Target, an integrase from Vibrio: MSIMLYPNKTEPTAYRIQDKVLGVQRYFAFSRYGSDQKAKQTAKAELEELKRRRRMRELRLELDANQLFYPDGRVIGLRTAKKTIKGSEVPILIAQITVDGKQIKTDRRLLNRCFFDVYRDIQDWILTKKGIERTPEITQRFKQAAWLYRI

Starting design, a 91-residue minibinder: MKALERFIERLEKMHGPPAREVMRMLRRLLRAVEREARREGAIDGHKNLRKFIKFVIDLLKDVNIVNEQQKQFILSYLRMYLAQLKAEAAQ

Predicted complex (target, then binder):
Amino acid sequence: MSIMLYPNKTEPTAYRIQDKVLGVQRYFAFSRYGSDQKAKQTAKAELEELKRRRRMRELRLELDANQLFYPDGRVIGLRTAKKTIKGSEVPILIAQITVDGKQIKTDRRLLNRCFFDVYRDIQDWILTKKGIERTPEITQRFKQAAWLYRI
Amino acid sequence: MKALERFIERLEKMHGPPAREVMRMLRRLLRAVEREARREGAIDGHKNLRKFIKFVIDLLKDVNIVNEQQKQFILSYLRMYLAQLKAEAAQ
């Protein structure tokens, strides 16, 4: 995230700031603010506000992550187990979480299914029930947590 | 499947290998599994094994050195898969 000259450095008419993470693109025309220097000053103030918004977003992501993961990286409420089905023991993934003071539970069978597909299904269930948006950061945390489970 | 048995035996003996080395071994295994599926005339042959291998390769992109916990994660699934194959062959 930086301040850039627009449309180019040789004949600029504005400053531009852009942040793809926050989805922000703003222009600060010299003519609108009375001078190149005033436009730059305004762009710098907006850049500082974008930095504050980034920090708040990061704090929100950390709060969401604390609802999903223990400090060691394990997924809260997720475990492996076995379930007897038609006289046979079948490996399963179980998610048991607390939402609005209530314990809710689901499981997925690992028999004849790829671990990745089962793990993704259970991630989506957890995120949906907790009302947490999947982000690249949360996806990466789930990806790294996979190492902690054994079938 | 002999390629899977060889992979398991080799990985078991490795201690703290570079992730890139394990990734190369997994890619080689993936190609061997795909070849065997074609020989058996099964387009979806070993589908779950192939998906697991691809998943682990992706996981290892973020790893420099494979520690014992990560090694056992890989081996646990592969051993379970191999045991199922042997049980089916015994029938």

All structures and effects were computed; none was measured by experiment.

## Round 1: positions 11 and 12

L11->Y + E12->G was predicted to destabilize the complex severely relative to the starting design, which remained the parent. Neither helix 1 residue had steadily contacted the target, yet the variant had no reliable binding pose. Contacts did not explain this, though a bulkier side chain beside a helix-weakening glycine may have disturbed the binder's own fold.

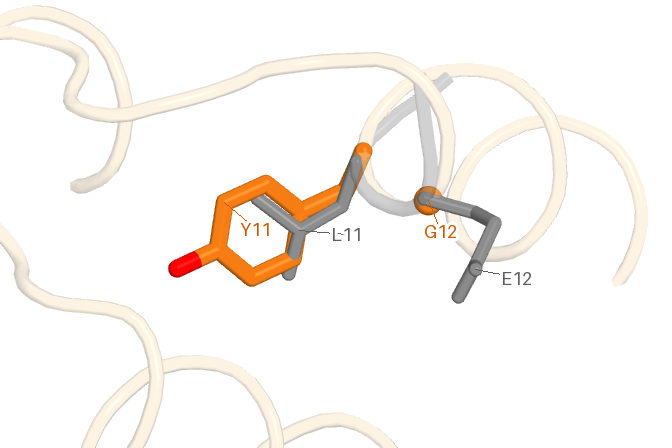
L11->Y + E12->G overlaid on the parent's pose, with old side chains gray and new ones orange; target residues, blue in close-ups, are too distant to appear here. Each close-up shows one of several predicted models, with close polar atoms joined by dashes; the discussion ignores those that don't recur across predictions.

## Round 2: positions 15 and 73

With H15->K + F73->Q, predicted affinity rose, and the variant became the parent. Loop position 15 had no lasting target contact before or after. In helix 4, F73 had rested against target F115, A146 and W147, whereas Q73 hydrogen-bonded to the A146 backbone and lay against target W147 and R150.

Nearby, binder Y77 gained contact with target F115 and a hydrogen bond to the Y149 backbone, and binder Y81 bonded to the backbone of target R113. Binder Q69 and Q72 lost their packing with target L148 and R150, and binder S76 lost its bond to target I151. The new backbone bonds may have outweighed these losses, but neither swap could be credited alone.

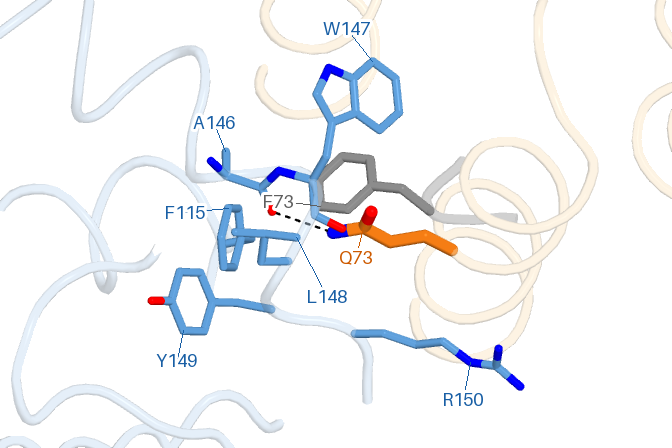
F73->Q with target F115 and A146 through R150.

## Round 3: positions 69 and 84

Q69->F + Q84->V came out far behind the parent in the prediction. In helix 4, Q69 had only grazed target W147, and Q84 had leaned on target N112. The variant could not be placed with confidence. Valine may have been a poor partner for the polar asparagine, but such modest contacts hardly explained so large a loss.

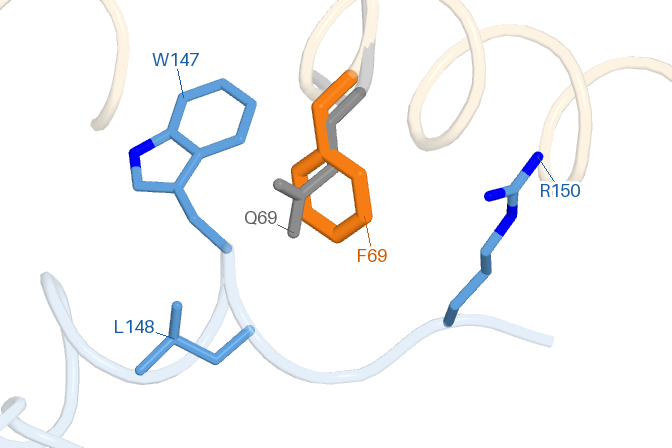
Q69->F with target W147, L148 and R150.

## Round 4: positions 55 and 63

Predicted affinity fell sharply with F55->A + V63->D. F55, in helix 3, had sat against a hydrophobic patch formed by target F115, F116 and A146, while loop residue V63 had brushed target W147. No dependable pose remained. Removing the aromatic ring probably left the patch uncovered, although the new charge near W147 could also have contributed.

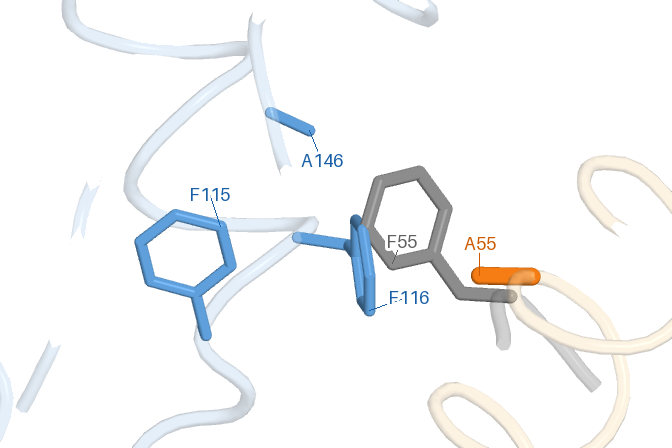
F55->A with target F115, F116 and A146.

## Round 5: position 59

The single swap L59->A was expected to reduce affinity greatly. From helix 3, the leucine had touched K143, A146 and W147 along a target helix, and without it the binding geometry became uncertain. Alanine suits a helix well, so the likely cost was the missing nonpolar bulk between the two proteins.

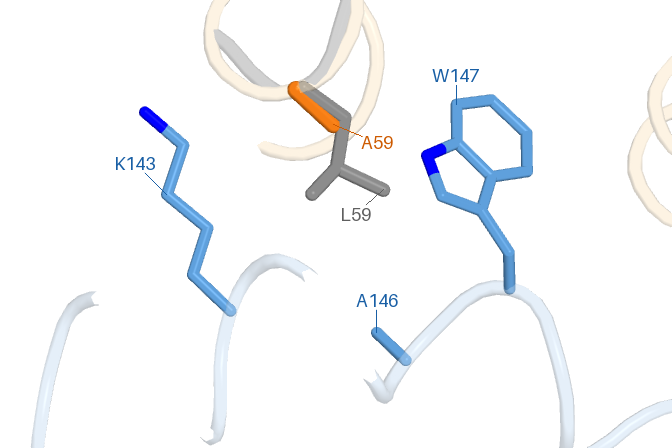
L59->A overlaid on the parent's pose, with target K143, A146 and W147.

## Round 6: positions 51 and 74

K51->R + I74->L was predicted to destabilize the complex strongly. K51 in helix 3 had lain against target C114 and formed a salt bridge with D117, and I74 in helix 4 had contacted target W147. The swaps preserved charge and hydrophobicity, yet no convincing pose emerged. Side-chain shape therefore seemed to matter at one or both sites.

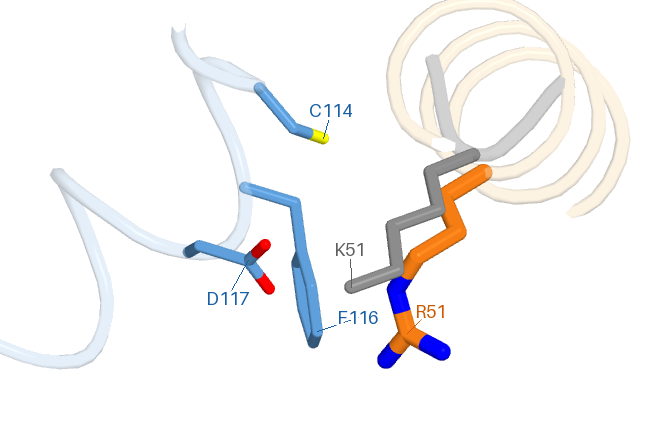
K51->R overlaid on the parent's pose, with target C114, F116 and D117.

## Round 7: positions 62 and 81

The prediction put D62->H + Y81->D far behind the parent. D62 in helix 3 had hydrogen-bonded to target Q140 and Q144 and paired with the charge of K143. Y81 in helix 4 had touched target C114 and bonded to the backbone of R113 and F115. The variant's placement was unreliable. Histidine lacks the negative charge and aspartate lacks tyrosine's reach, so either swap could have removed a polar anchor.

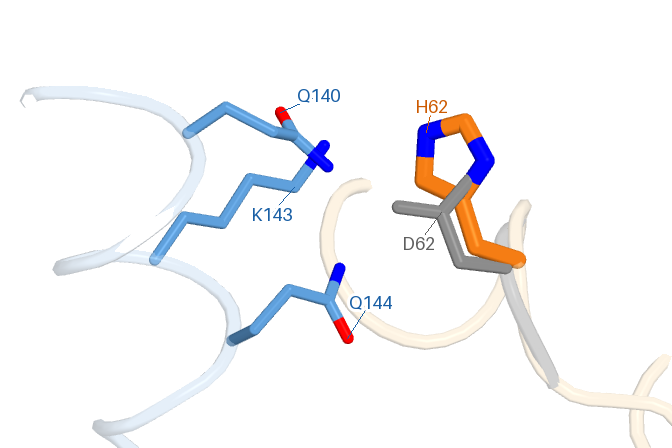
D62->H overlaid on the parent's pose, with target Q140, K143 and Q144.

## Round 8: position 58

D58->E lowered predicted affinity. The helix 3 aspartate had nestled against target K143 and formed a salt bridge with it, whereas glutamate made only glancing contact. Since the charge was the same, the extra methylene probably carried the carboxylate out of position.

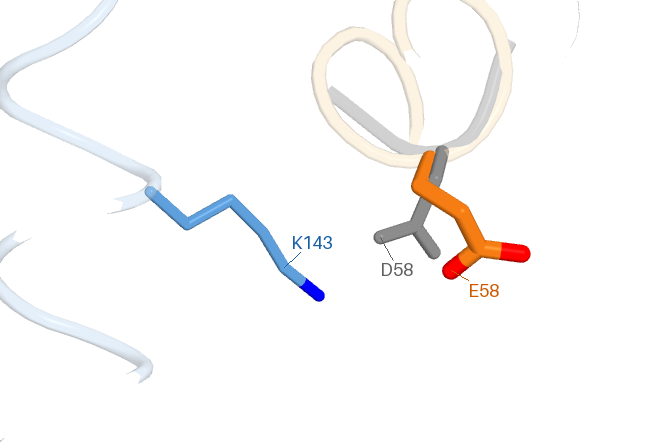
D58->E with target K143.

## Round 9: positions 58 and 60

For D58->S + L60->E, the expected reduction in affinity was large. These helix 3 swaps removed the acidic partner of target K143 and put a charge where leucine had met target W147. No trustworthy pose was found. Burying a carboxylate against the tryptophan ring would probably be costly, but this round did not separate that from the lost salt bridge.

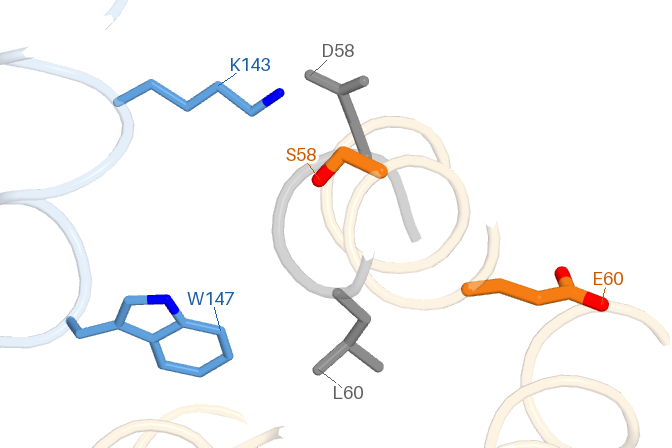
D58->S + L60->E overlaid on the parent's pose, with target K143 and W147.

## Round 10: position 62

With D62->T alone, predicted affinity fell steeply. Aspartate had linked helix 3 to target Q140, K143 and Q144, and the variant had no well-defined binding mode. Threonine, neutral and branched, presumably could not sustain that network. This suggested that losing D62 might also have been enough to account for round 7.

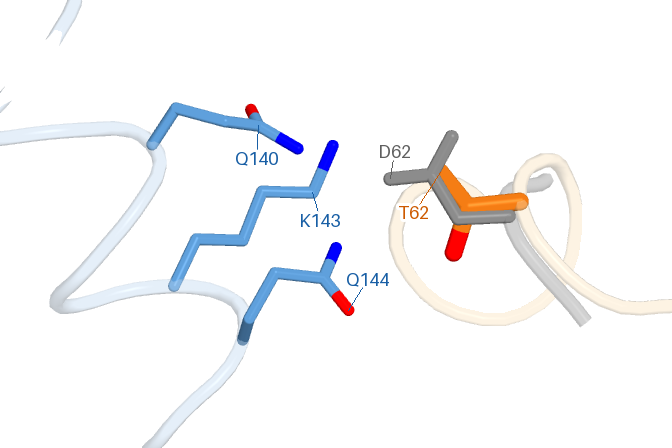
D62->T overlaid on the parent's pose, with target Q140, K143 and Q144.

## Round 11: positions 20 and 73

R20->K + Q73->F came out behind in the prediction. Position 20, in helix 2, had no persistent target contact with either side chain. F73 again met target F115, A146 and W147 but gave up glutamine's bond to the A146 backbone. Binder M80 picked up target P91, while binder Y77 and Y81 lost their bonds to the target backbone at Y149, R113 and F115. Those losses may have driven the decline, which could not be assigned to either swap alone.

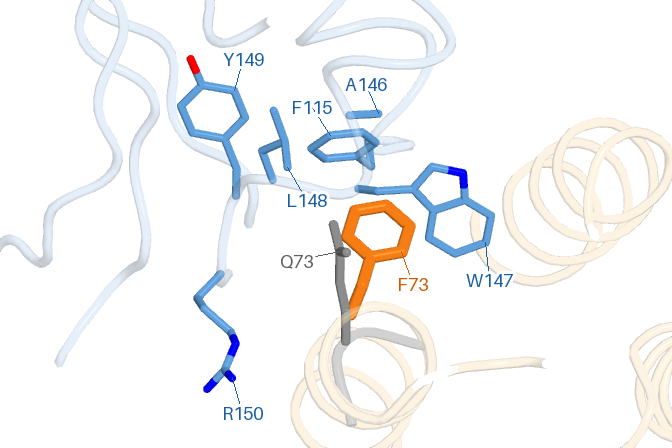
Q73->F with target F115 and A146 through R150.

## Round 12: positions 55 and 58

F55->Y + D58->S was expected to reduce affinity. Y55 kept contact with target F116 but lost F115 and A146, perhaps because its hydroxyl fitted the nonpolar patch poorly. S58 replaced the salt bridge to target K143 with hydrogen bonds, including one involving backbone. Either change could have been costly. The milder outcome than in round 9, which shared S58, pointed to L60->E as a likely source of that earlier damage.

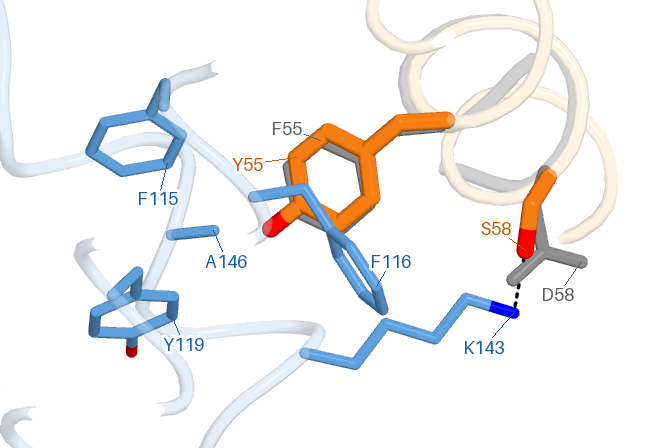
F55->Y + D58->S with target F115, F116, Y119, K143 and A146.

## Round 13: position 59

L59->W was predicted to destabilize the complex greatly. Leucine's fit against target K143, A146 and W147 gave way to an uncertain pose. Taken with the alanine in round 5, this suggested a space of limited size, which a methyl group underfilled and an indole ring overcrowded.

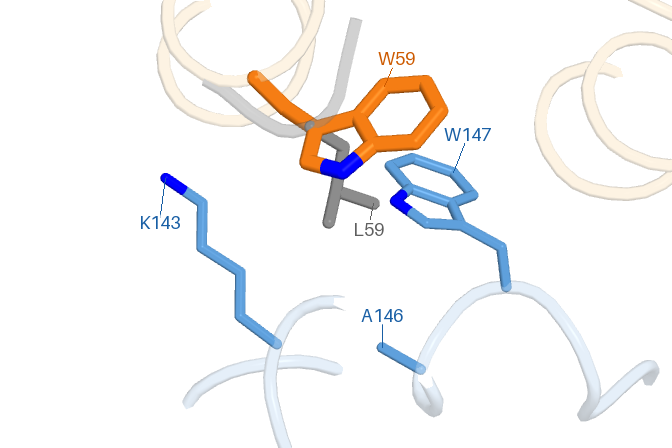
L59->W with target K143, A146 and W147.

## Round 14: positions 70 and 77

A large fall in predicted affinity followed Q70->Y + Y77->W. In helix 4, Q70 had rested on target W147, and Y77 had contacted target F115 and I151 while bonding to the Y149 backbone. The variant could not be reliably positioned. Tryptophan lacks tyrosine's hydroxyl, and both swaps added bulk, so a lost bond and crowding were both plausible causes.

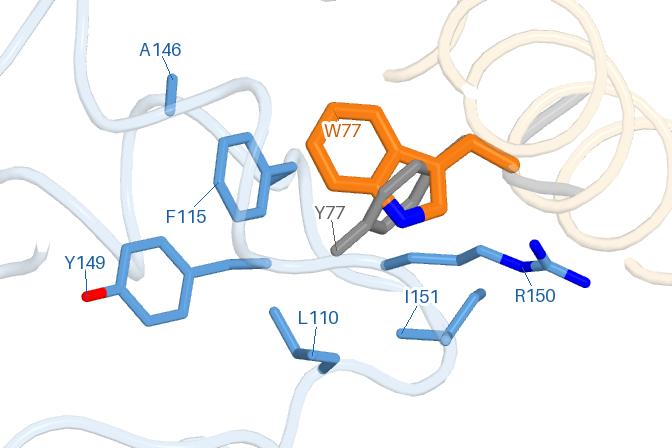
Y77->W overlaid on the parent's pose, with target L110, F115, A146 and Y149 through I151.

## Round 15: positions 70 and 80

Q70->Y + M80->R finished far behind the parent in the prediction. Q70 had adjoined target W147, and M80, further along helix 4, had met target L111 and I151. No credible pose replaced those contacts. Arginine's charge probably suited these aliphatic partners poorly, but Y70 was shared with round 14 and could have caused both losses.

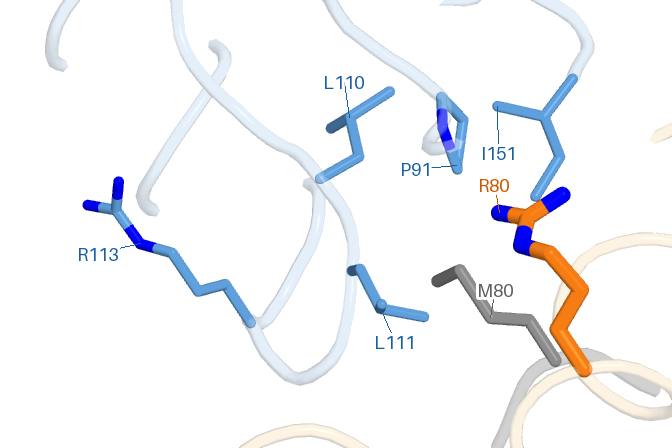
M80->R overlaid on the parent's pose, with target P91, L110, L111, R113 and I151.

## Round 16: position 48

N48->R was expected to cut affinity sharply. The helix 3 asparagine had tucked against a target loop, touching R113 and C114 and hydrogen-bonding to the backbone of N112 and C114. With arginine, the pose was left in doubt. A short amide appeared to suit this close approach, whereas arginine was probably too long and may have been repelled by target R113.

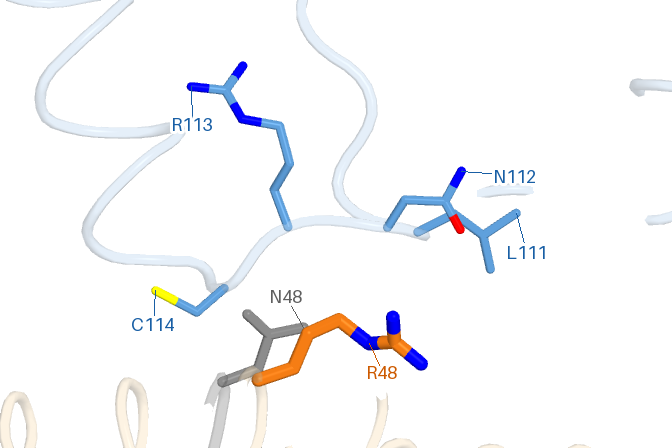
N48->R with target L111, N112, R113 and C114.

## Round 17: positions 50 and 79

R50->I + R79->K was predicted to stabilize the complex, and the variant replaced the round 2 design as the parent. Neither position 50 in helix 3 nor position 79 in helix 4 steadily touched the target, before or after. Elsewhere, binder F52, V56 and L59 gained contact with target F116, while binder F55 lost target F115 and A146. The swaps may have shifted how the helices sat, but the contacts revealed no direct cause and did not show which swap mattered.

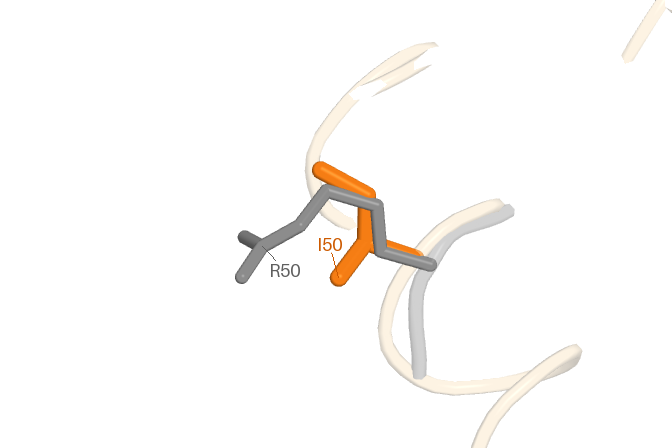
R50->I, with no target residue near enough to be drawn.

## Round 18: position 73

Q73->F on its own came out ahead in the prediction and was kept. Glutamine had bonded to the backbone of target A146 and touched W147 and R150. Phenylalanine gave up that bond but contacted all three residues, along with target F115 and Y149. Binder F55 regained target F115 and A146, and binder D62 regained a hydrogen bond to target Q140, while binder F52, V56 and L59 let go of target F116.

The ring probably filled this largely aromatic site more completely. In round 11 the same swap had been part of a loss, but there it came with R20->K, lacked I50 and K79, and did not pack against target Y149 or R150. Its value thus seemed to depend on the rest of the binder.

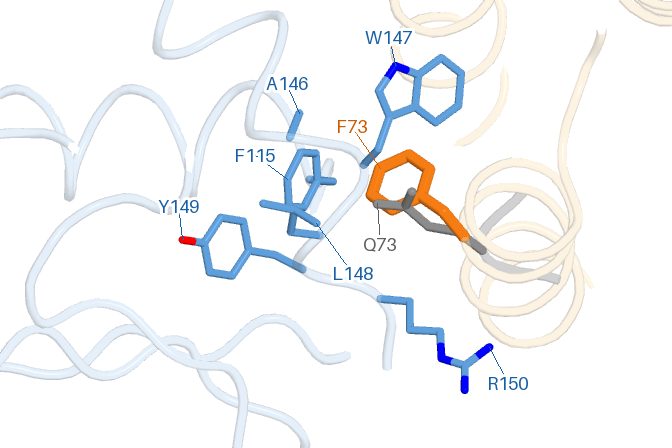
Q73->F with target F115, A146, W147, L148, Y149 and R150.

## The final design

The best design overall was the round 18 variant: MKALERFIERLEKMKGPPAREVMRMLRRLLRAVEREARREGAIDGHKNLIKFIKFVIDLLKDVNIVNEQQKQFILSYLKMYLAQLKAEAAQ

Its predicted affinity was far above that of the starting design, and its interface was modelled with confidence. Because position 73 had returned to phenylalanine, the net change was H15->K + R50->I + R79->K. None of these residues steadily contacted the target, so the gain was presumably indirect. Among the differences from the starting interface, binder F52 now met target F115, binder Y77 and Y81 bonded to the target backbone, and binder M80 reached target L110 and L111.

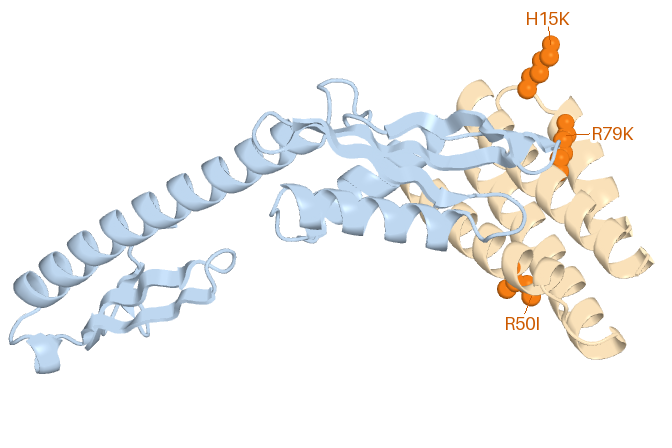
The whole final complex, with the target pale blue, the binder pale orange and the side chains that differ from the start as orange spheres.

## What this target wants from a binder

The predictions favored a hydrophobic center built from binder helices 3 and 4. Binder F55 covered target F115, F116 and A146, while binder L59, L60 and I74 gathered around target W147, joined by binder V63 and Q70. Position 59 did best with medium-sized leucine. Position 73 accommodated glutamine, but phenylalanine was preferred in the final background. Binder M80 supplied a flexible nonpolar partner for target L110, L111 and I151.

Around that center, the predictions favored polar groups with a matching reach. These were a short amide at binder 48 for the backbone of target N112 and C114, aspartate at binder 58 for target K143, and aspartate at binder 62 for target Q140 and Q144. Single swaps supported all three. Binder K51, paired with target D117, and the backbone-bonding tyrosines at binder 77 and 81 also appeared worth keeping, though they were changed only in double swaps.

The predictions argued against shrinking or enlarging binder L59, lengthening N48 or D58, and neutralizing D62. Less directly, they disfavored charges at binder 60 and 80, tyrosine at 70, and replacing F55. Positions away from the interface offered room for predicted gains, but the helix 1 swaps showed that these too could be costly to change.